# Shaping a nanobody against a TIGR02301 family protein

How do you grip a surface where oily side chains sit right beside charged ones? The oily groups favor burial, while the charges give up their water only at a cost. This is the problem posed by a largely helical site on our target, a TIGR02301 family protein from Methylobacterium. All structures and outcomes here are computed rather than measured.

The target sequence: MTRGIITIALFSLLGSPLAAQEAPSEPGPPSQAERQRNNAAKLAGLVAFVDASCADLKSDPEKFQMAVTRLGVDPDELTRGDLQLRAKAYTEIYQKDTEASCSRAAETFGASGKAIPGLIVRK

The starting nanobody: EVQLVESGGGLVQPGRSLTLSCAASGFTISKNFNGWYRQAPGKQRELVAAIGRRRTNYADSVKGRFTISRDNAKNSIYLQMNSLRPEDTALYYCAALTIGSGVKFYWGQGTQVTVSS

Backbone model:
């Protein structure tokens, strides 16, 4: 019965996959290169935060340069563009709790730190 | 105004030596990272040698042949290049990196080193 197939018209409105399903594909996991670039920006944001906001601490520019170079990032890229913006965003995150962020930086990157020993040192 | 001025490049035969100089103005090199980078045609820029407050570091390809040094009184850094090879042919840049409220990186126009028979 063609009259009983009004549900087909409703189903047709729902069943147009091309029009209704401009579905974004789920992005795959970030590549190692993408993770390394993000880690370099995070380090840049951290060292700038420490130097500006942690009264008893300072960063070591040589260890910072070596660390970002090992991540495959030219330090110049951190001074402008997307990586600079990311670095500034990380600095703002750390500034939300300055005392805790300074303490974590000293623990993680101090002389006995596991990540990059001596990246952050006492003045 | 920060300036870095390289000098001492040239054409030399394999096995010979050169000394590169970099005079800095507008900042104090003794408190900052300083280094020599090089870029060969068609290649990415690479760190050759670095000098911080207390340590030096070298690329594996130049270790034992090149020596970085610093003269704080002249606000200058140097690269002594011994046993030069054709593979050392590149434009050599002096660079400085500072950290404060943001990371800053400076380099000059470079000095050409050509190692050829």
């Amino acid at each position: 019965m063609t009259r009983g197939i009004i549900t087909i018209a409703l189903f047709s409105l729902l069943g147009s996959p091309l029009a209704a399903q401009e579905a974004p594909s789920e992005p795959g996991p970030p590549s190692q290169a993408e993770r390394q670039r993000n880690n370099a920006a995070k380090l840049a944001g951290l060292v700038a935060f420490v130097d500006a906001s942690c009264a008893d601490l300072k960063s070591d520019p040589e260890k910072f340069q070596m660390a970002v170079t090992r991540l495959g990032v030219d330090p110049d890229e951190l001074t402008r563009g997307d990586l600079q913006l990311r670095a500034k965003a990380y600095t703002e995150i750390y500034q939300k709790d300055t005392e805790a962020s300074c303490s974590r930086a000293a623990e993680t990157f101090g002389a006995s730190g596991k990540a990059i020993p001596g990246l952050i040192v006492r003045k | 105004e920060v300036q870095l001025v390289e000098s001492g490049g040239g054409l030399v035969q394999p096995g010979r030596s050169l000394t590169l100089s970099c005079a800095a103005s507008g900042f104090t090199i003794s408190k900052n990272f300083n280094g020599w980078y090089r870029q060969a045609p068609g290649k990415q820029r690479e760190l050759v040698a670095a000098i911080g407050r207390r340590r030096t570091n070298y690329a594996d390809s130049v270790k034992g042949r090149f020596t970085i040094s610093r003269d704080n009184a002249k606000n200058s850094i140097y690269l002594q290049m011994n046993s030069l090879r054709p593979e050392d042919t590149a434009l050599y840049y002096c660079a400085a990196l500072t950290i404060g409220s943001g990371v800053k990186f400076y380099w000059g126009q470079g000095t050409q080193v050509t190692v050829s028979s």

Numbering is sequential along each chain, not by an antibody scheme. Each trial mutates the best design so far, the parent, and is compared with it.

## Phe33Trp/Arg54Ser

We begin with Phe33Trp/Arg54Ser, and the modelled interface improves greatly. In the binder's CDR1, tryptophan lies against target Pro61, Glu62 and Gln65, just as phenylalanine does, but its larger ring may cover them more fully. Binder position 54, in CDR2, has no stable contact before or after, and a salt bridge from framework Arg45 to target Asp74 disappears. This trial alone cannot divide the credit, and both mutations carry forward.

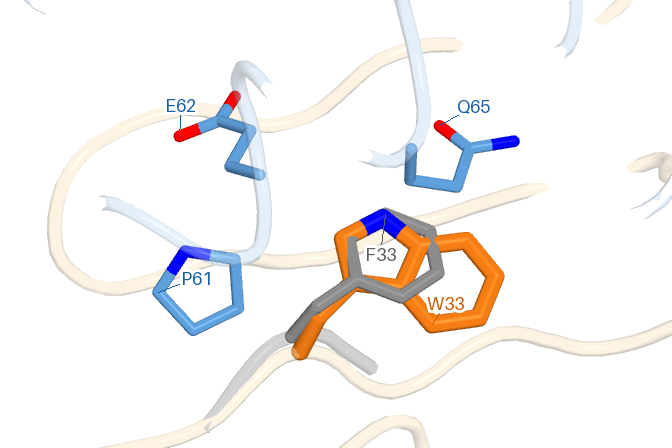
Phe33Trp, with the old side chain in gray, the new one in orange, and target Pro61, Glu62 and Gln65 in blue. Dashes in these pictures mark polar contacts in a single prediction; only those that persist from model to model count as bonds in the text.

## Trp33Phe

Trp33Phe scores far below the parent. The smaller ring still meets target Pro61, Glu62 and Gln65, so the difference presumably lies in how well it fits them. Because binder Ser54 stays in place, this comparison isolates a large predicted contribution from tryptophan, which we keep.

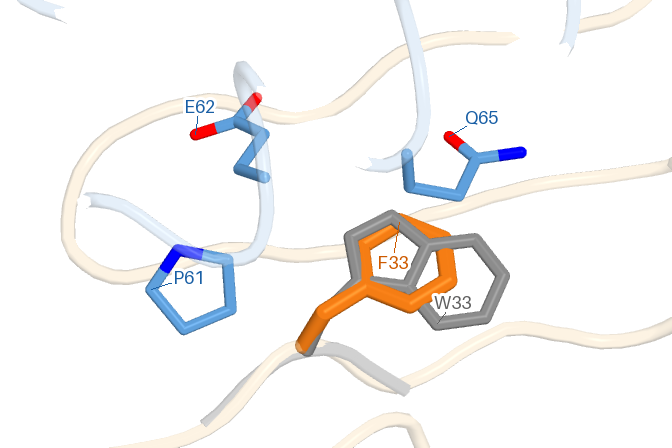
Trp33Phe beside target Pro61, Glu62 and Gln65.

## Val103Ala

In CDR3, Val103Ala is predicted to be severely damaging. Valine rests against target Ala44 and Phe64. With alanine, the nanobody adopts another pose, where this residue touches target Ile93 and makes a backbone hydrogen bond to target Lys42. Valine's two extra carbons probably help secure the original placement, and the parent stays.

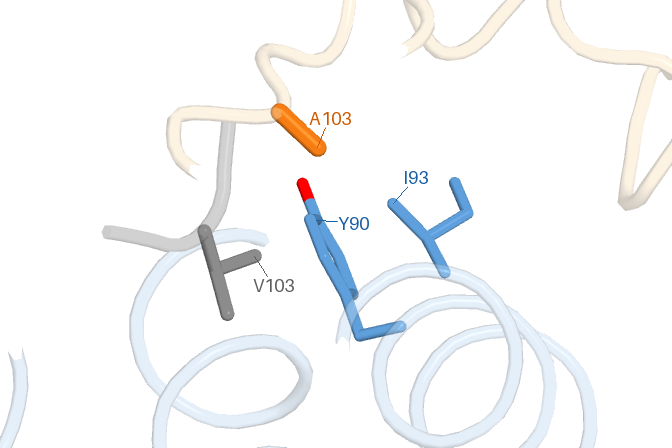
Val103Ala near target Tyr90 and Ile93, with the parent superimposed on the new pose.

## Arg53His/Ser101Met/Val103Leu

With Arg53His/Ser101Met/Val103Leu, predicted affinity decreases sharply. In the parent, Arg53 sits near the like charge of target Lys58, Ser101 grazes target Ala48 and Ala52, and Val103 meets target Ala44 and Phe64. The variant cannot be placed reliably. Bulkier CDR3 side chains might crowd the target helix, but no single mutation can be blamed, and none is kept.

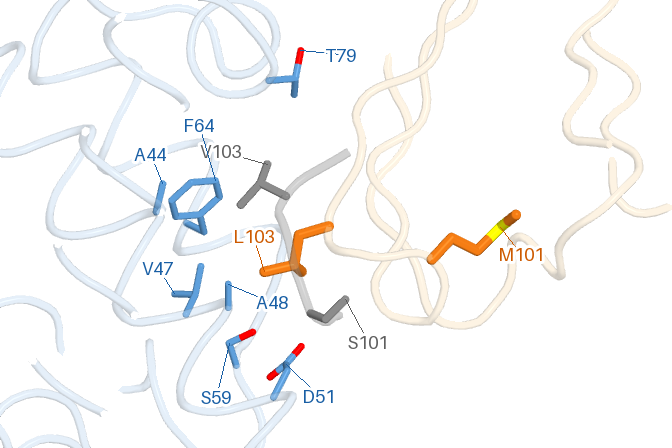
Val103Leu and Ser101Met overlaid on the parent's pose, near target Ala44, Val47, Ala48 and Phe64.

## Asn57Gly

The predicted effect of Asn57Gly is strongly negative. This CDR2 asparagine forms a hydrogen bond to target Glu62 in the parent, whereas the glycine variant has no dependable pose. Glycine removes the amide and frees the backbone, and either change could unsettle the loop. Asparagine stays.

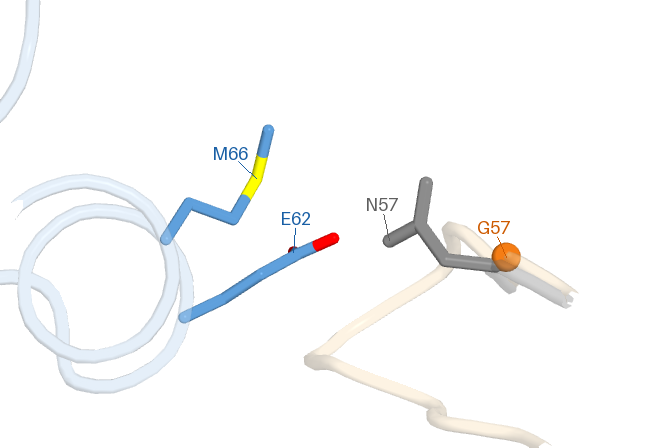
Asn57Gly placed in the parent's pose, beside target Glu62 and Met66.

## Leu97Thr

Leu97Thr makes the modelled interface deteriorate badly. The CDR3 leucine reaches target Pro61, Phe64 and Gln65. Threonine, shorter and more polar, has no lasting contact, and the nanobody sits differently. Leucine's reach and nonpolar shape seem to support the parent's arrangement, so we retain it.

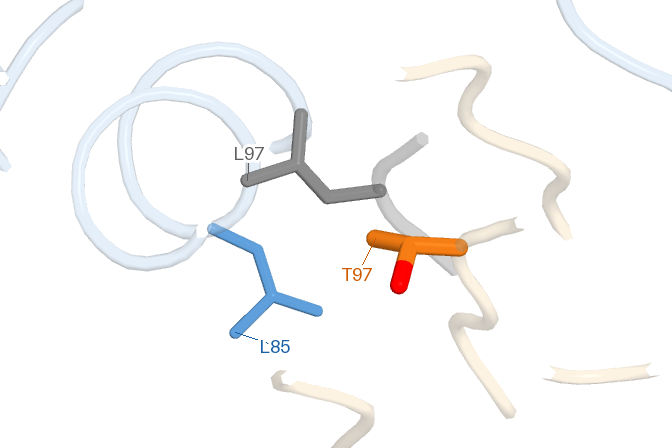
Leu97Thr near target Leu85, with the parent superimposed on the new pose.

## Lys31Asp/Arg53Ser/Phe105Arg

Lys31Asp/Arg53Ser/Phe105Arg scores below the parent. Binder Asp31 brushes target Lys58 and Pro61, where lysine has no stable contact. Binder Ser53 removes a positive charge near target Lys58 and, along with the backbone of neighboring Ser54, gains hydrogen bonds to target Glu62. In CDR3, Arg105 trades phenylalanine's packing against target Pro75 and Asp76 for packing and a salt bridge with Asp76 alone. These contacts look reasonable and do not explain the decline. The parent stands.

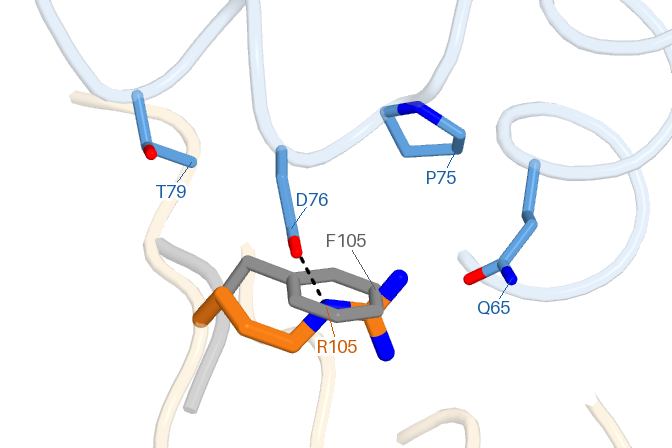
Phe105Arg among target Gln65, Pro75, Asp76 and Thr79.

## Trp33Leu

For Trp33Leu, predicted affinity decreases steeply. Tryptophan spreads across target Pro61, Glu62 and Gln65, while the leucine variant has no trustworthy placement. Hydrophobicity alone appears insufficient here, perhaps because a branched side chain cannot imitate a broad, flat ring. Leucine is dropped.

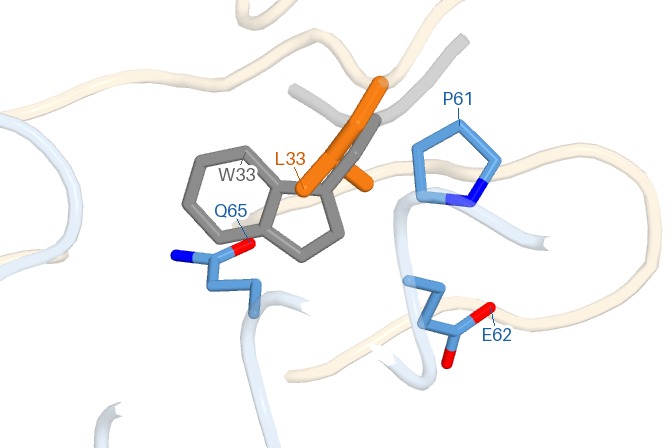
Trp33Leu with target Pro61, Glu62 and Gln65.

## Arg55Pro/Leu97Ile/Gly102Tyr

Arg55Pro/Leu97Ile/Gly102Tyr is predicted to be highly damaging. The parent's Arg55 leans on target Glu62 and pairs with its charge, despite target Lys63 nearby. Binder Leu97 meets target Pro61, Phe64 and Gln65, and binder Gly102 skims target Ala48. The variant's pose is uncertain. A lost charge, altered branching or an oversized ring could each contribute, and we keep none of them.

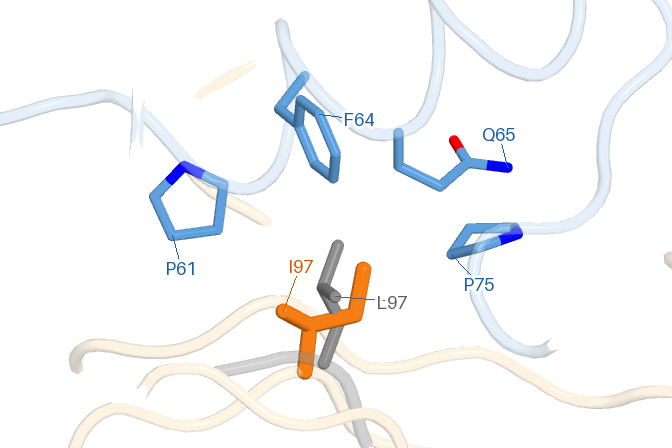
Leu97Ile overlaid on the parent's pose, with target Pro61, Phe64, Gln65 and Pro75.

## Phe105Asp

With Phe105Asp, the modelled interface deteriorates severely. Phenylalanine lies against target Pro75 and Asp76, and no reliable pose emerges for its replacement. Aspartate would give up that packing and bring a negative charge toward another, so repulsion is a plausible cause. The parent is unchanged.

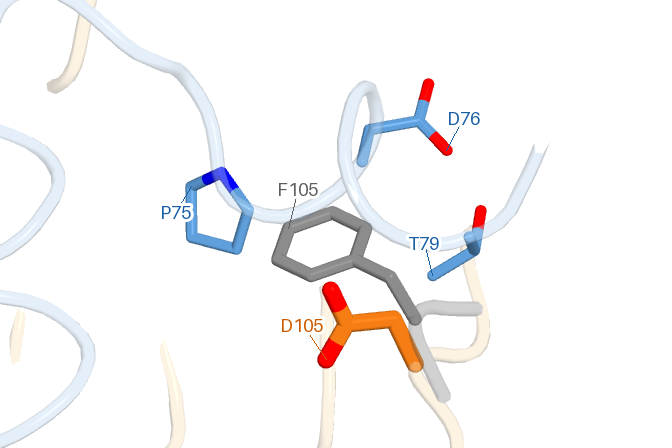
Phe105Asp placed in the parent's pose, near target Pro75, Asp76 and Thr79.

## Asn32Ala

The predicted effect of Asn32Ala is strongly positive. This CDR1 asparagine has no stable target contact, and alanine only grazes target Pro61. The larger changes are in CDR2: binder Ser54 and the backbone of Arg55 gain hydrogen bonds to target Glu62, and binder Arg53 no longer sits close to target Lys58. The benefit therefore looks indirect, with the smaller residue perhaps letting the neighboring loop settle around the carboxylate. Ala32 joins the parent.

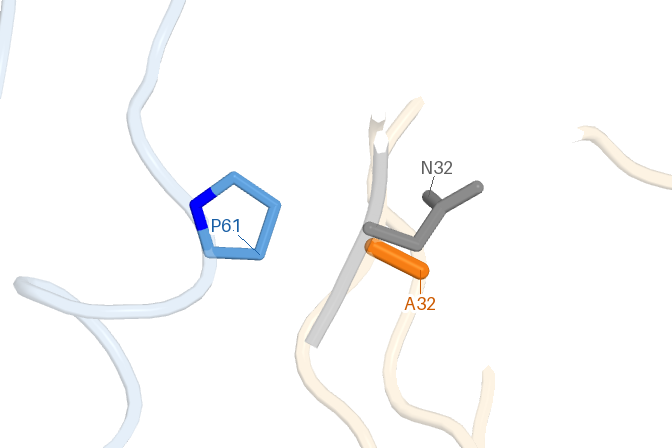
Asn32Ala beside target Pro61.

## Trp33Tyr

Trp33Tyr scores far below this new parent. Here tryptophan both covers target Pro61, Glu62 and Gln65 and forms a hydrogen bond to that glutamine. Tyrosine is also aromatic and can donate a hydrogen bond, yet its variant cannot be positioned with confidence. The size and geometry of the indole seem to matter, and tryptophan stays.

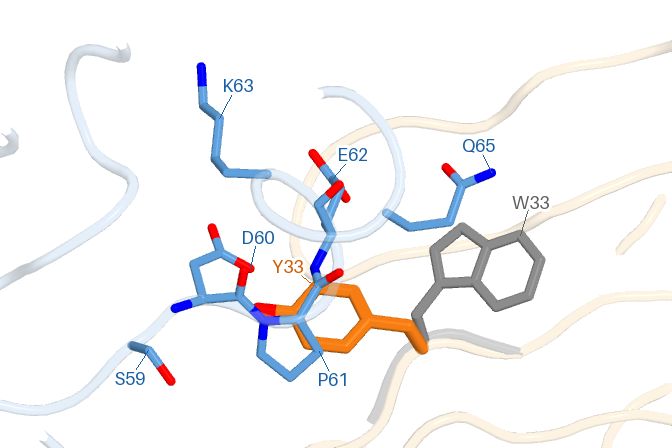
Trp33Tyr overlaid on the parent's pose, with target residues including Pro61, Glu62 and Gln65.

## Gly52Val/Gly102Ala/Phe105Tyr

Predicted affinity decreases greatly with Gly52Val/Gly102Ala/Phe105Tyr. The parent's Gly52 and Gly102 lightly touch target Glu62 and Ala48, respectively, while its Phe105 rests on target Pro75 and Asp76. Every mutation adds atoms where space may be tight, but without a reliable pose, crowding remains a guess. All are discarded.

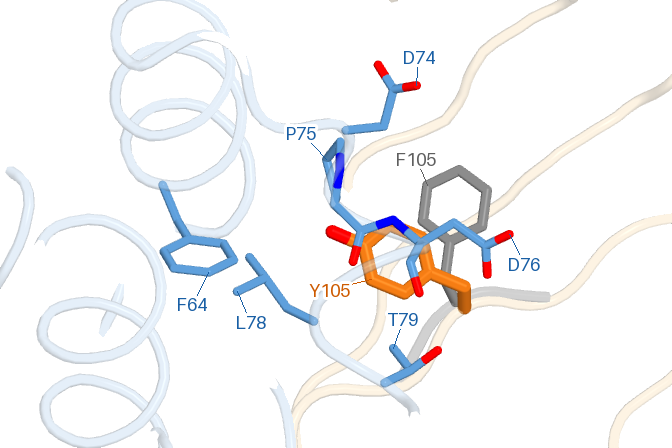
Phe105Tyr placed in the parent's pose, near target Asp74, Pro75, Asp76 and Thr79.

## Arg53Asn/Arg55Tyr/Val103Phe

Arg53Asn/Arg55Tyr/Val103Phe is predicted to be very damaging. Both of these binder arginines make backbone hydrogen bonds to target Glu62 in the parent, and Arg53 also forms a salt bridge with target Asp60. The variant has no convincing pose. Phenylalanine may overfill valine's place against target Ala44 and Phe64, or CDR2 may be disturbed. We stay with the parent.

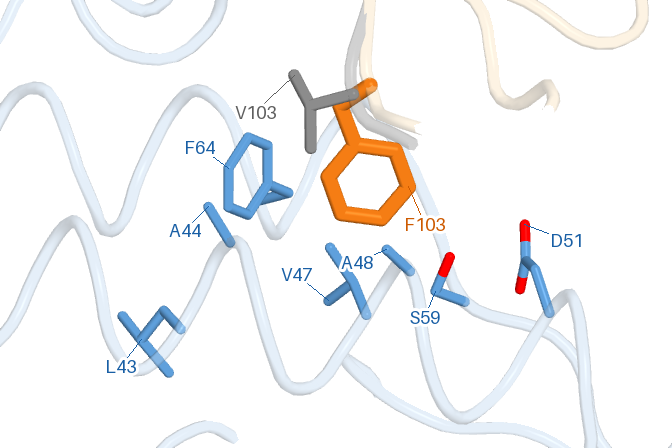
Val103Phe overlaid on the parent's pose, near target Leu43, Ala44, Val47 and Phe64.

## Lys31Asp/Arg53Asn/Phe105Arg

Lys31Asp/Arg53Asn/Phe105Arg is predicted to be advantageous. Where binder Lys31 merely brushes target Pro61, Asp31 forms a salt bridge with target Lys58. Binder Asn53 gives up the bridge to target Asp60 but preserves the backbone hydrogen bond to target Glu62. Binder Arg105 loses the ring's contact with target Pro75, while lying against target Asp76 and pairing with its charge.

Elsewhere, binder Gly100 gains a backbone hydrogen bond to target Asp51. Binder Trp33 loses its hydrogen bond to target Gln65, and binder Leu97 its packing against target Phe64 and Gln65. Complementary charges plausibly outweigh these losses. The earlier, similar combination has serine at 53 and lacks Ala32, so either difference could explain the opposite outcome. All three mutations carry forward.

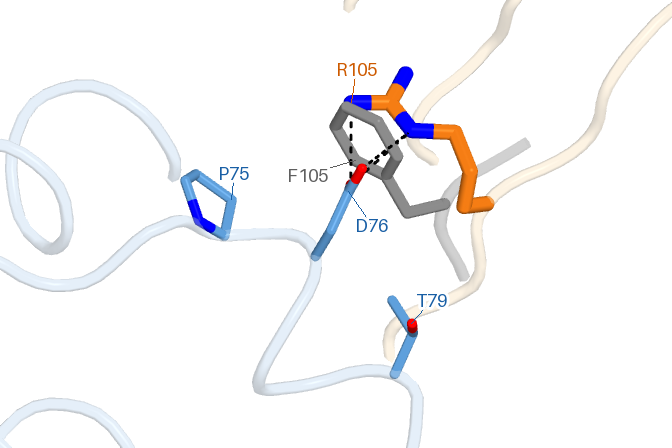
Phe105Arg beside target Pro75, Asp76 and Thr79.

## Asn57Ser/Arg105Leu

Under Asn57Ser/Arg105Leu, the modelled interface deteriorates. Binder position 57 now has no stable contact with either side chain. Leucine still touches target Asp76 but cannot form the salt bridge. That loss is a likely, though unisolated, cause, and the decline comes despite binder Trp33 and Leu97 recovering the contacts just lost. Neither mutation is kept.

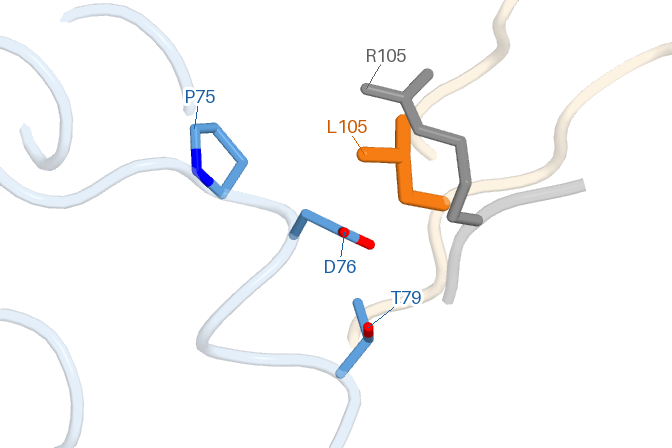
Arg105Leu with target Pro75, Asp76 and Thr79.

## Trp33Tyr/Lys104Tyr

Trp33Tyr/Lys104Tyr has a strongly negative predicted effect. Binder Tyr33 still meets target Pro61, Glu62 and Gln65, and either residue at 104 only skims target Thr79. Binder Leu97 regains contact with target Gln65, while binder Gly100 loses its hydrogen bond to target Asp51. The earlier single mutation makes Tyr33 the leading suspect. The parent remains.

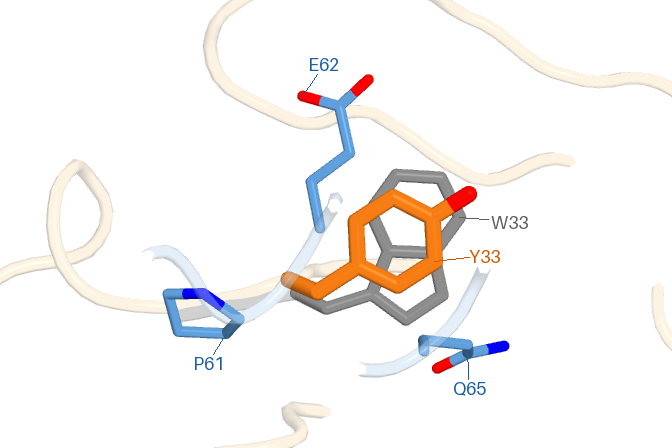
Trp33Tyr against target Pro61, Glu62 and Gln65.

## Ile29Val/Trp33Phe/Arg105Ala

Ile29Val/Trp33Phe/Arg105Ala scores far below the parent. Binder position 29 has no stable contact either way, Phe33 keeps tryptophan's neighbors, and Ala105 loses the salt bridge, just grazing target Asp76 and Thr79. Binder Asp31 loses its bridge to target Lys58 and binder Arg55 its packing against target Met66, although binder Leu97 picks up target Gln65 and Pro75. A smaller ring and fewer charge pairs probably both contribute. We discard the variant.

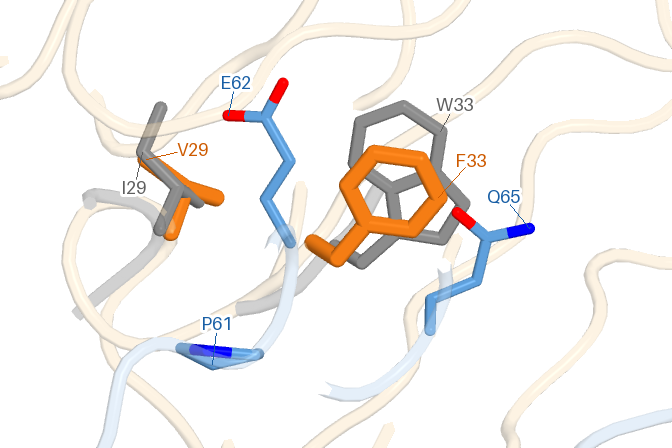
Trp33Phe and Ile29Val, shown with target Pro61, Glu62 and Gln65.

## What this target wants

The best design overall carries Lys31Asp/Asn32Ala/Phe33Trp/Arg53Asn/Arg54Ser/Phe105Arg and scores far above the start, with a confidently predicted interface.

Its sequence: EVQLVESGGGLVQPGRSLTLSCAASGFTISDAWNGWYRQAPGKQRELVAAIGNSRTNYADSVKGRFTISRDNAKNSIYLQMNSLRPEDTALYYCAALTIGSGVKRYWGQGTQVTVSS

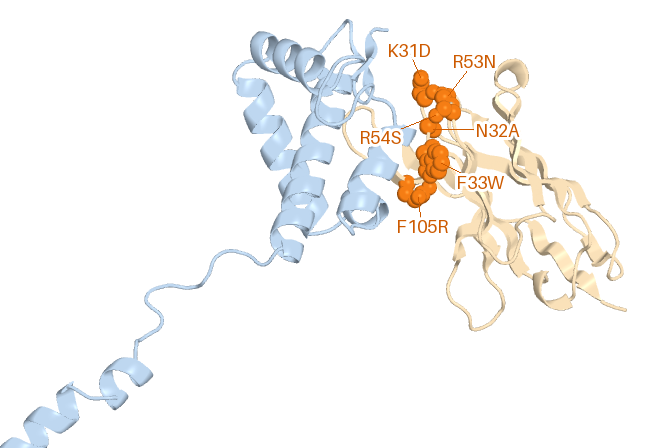
The final complex, with the target pale blue, the binder pale orange, and side chains that differ from the start as orange spheres.

The predictions favor a packed center surrounded by matched polar groups. Binder position 33 wants tryptophan over target Pro61, Glu62 and Gln65. Binder Val103 supplies a compact nonpolar contact with target Ala44 and Phe64, while binder Ile99, never varied, covers target Val47, Asp51, Pro61 and Phe64. Leucine is favored at binder position 97, although its packing fades in the final model.

Around that center, the models favor alanine at binder position 32 and a CDR2 whose Asn53, Ser54 and Arg55 offer backbone hydrogen bonds to target Glu62, helped by serine's hydroxyl. They also favor binder Asp31 opposite target Lys58 and binder Arg105 opposite target Asp76, though this support comes from combined mutations.

The predictions argue against smaller side chains at binder position 33, alanine at 103, threonine at 97, glycine at 57 and aspartate at 105. Extra bulk at binder positions 101 to 103 also looks risky, although it is only tested alongside other changes.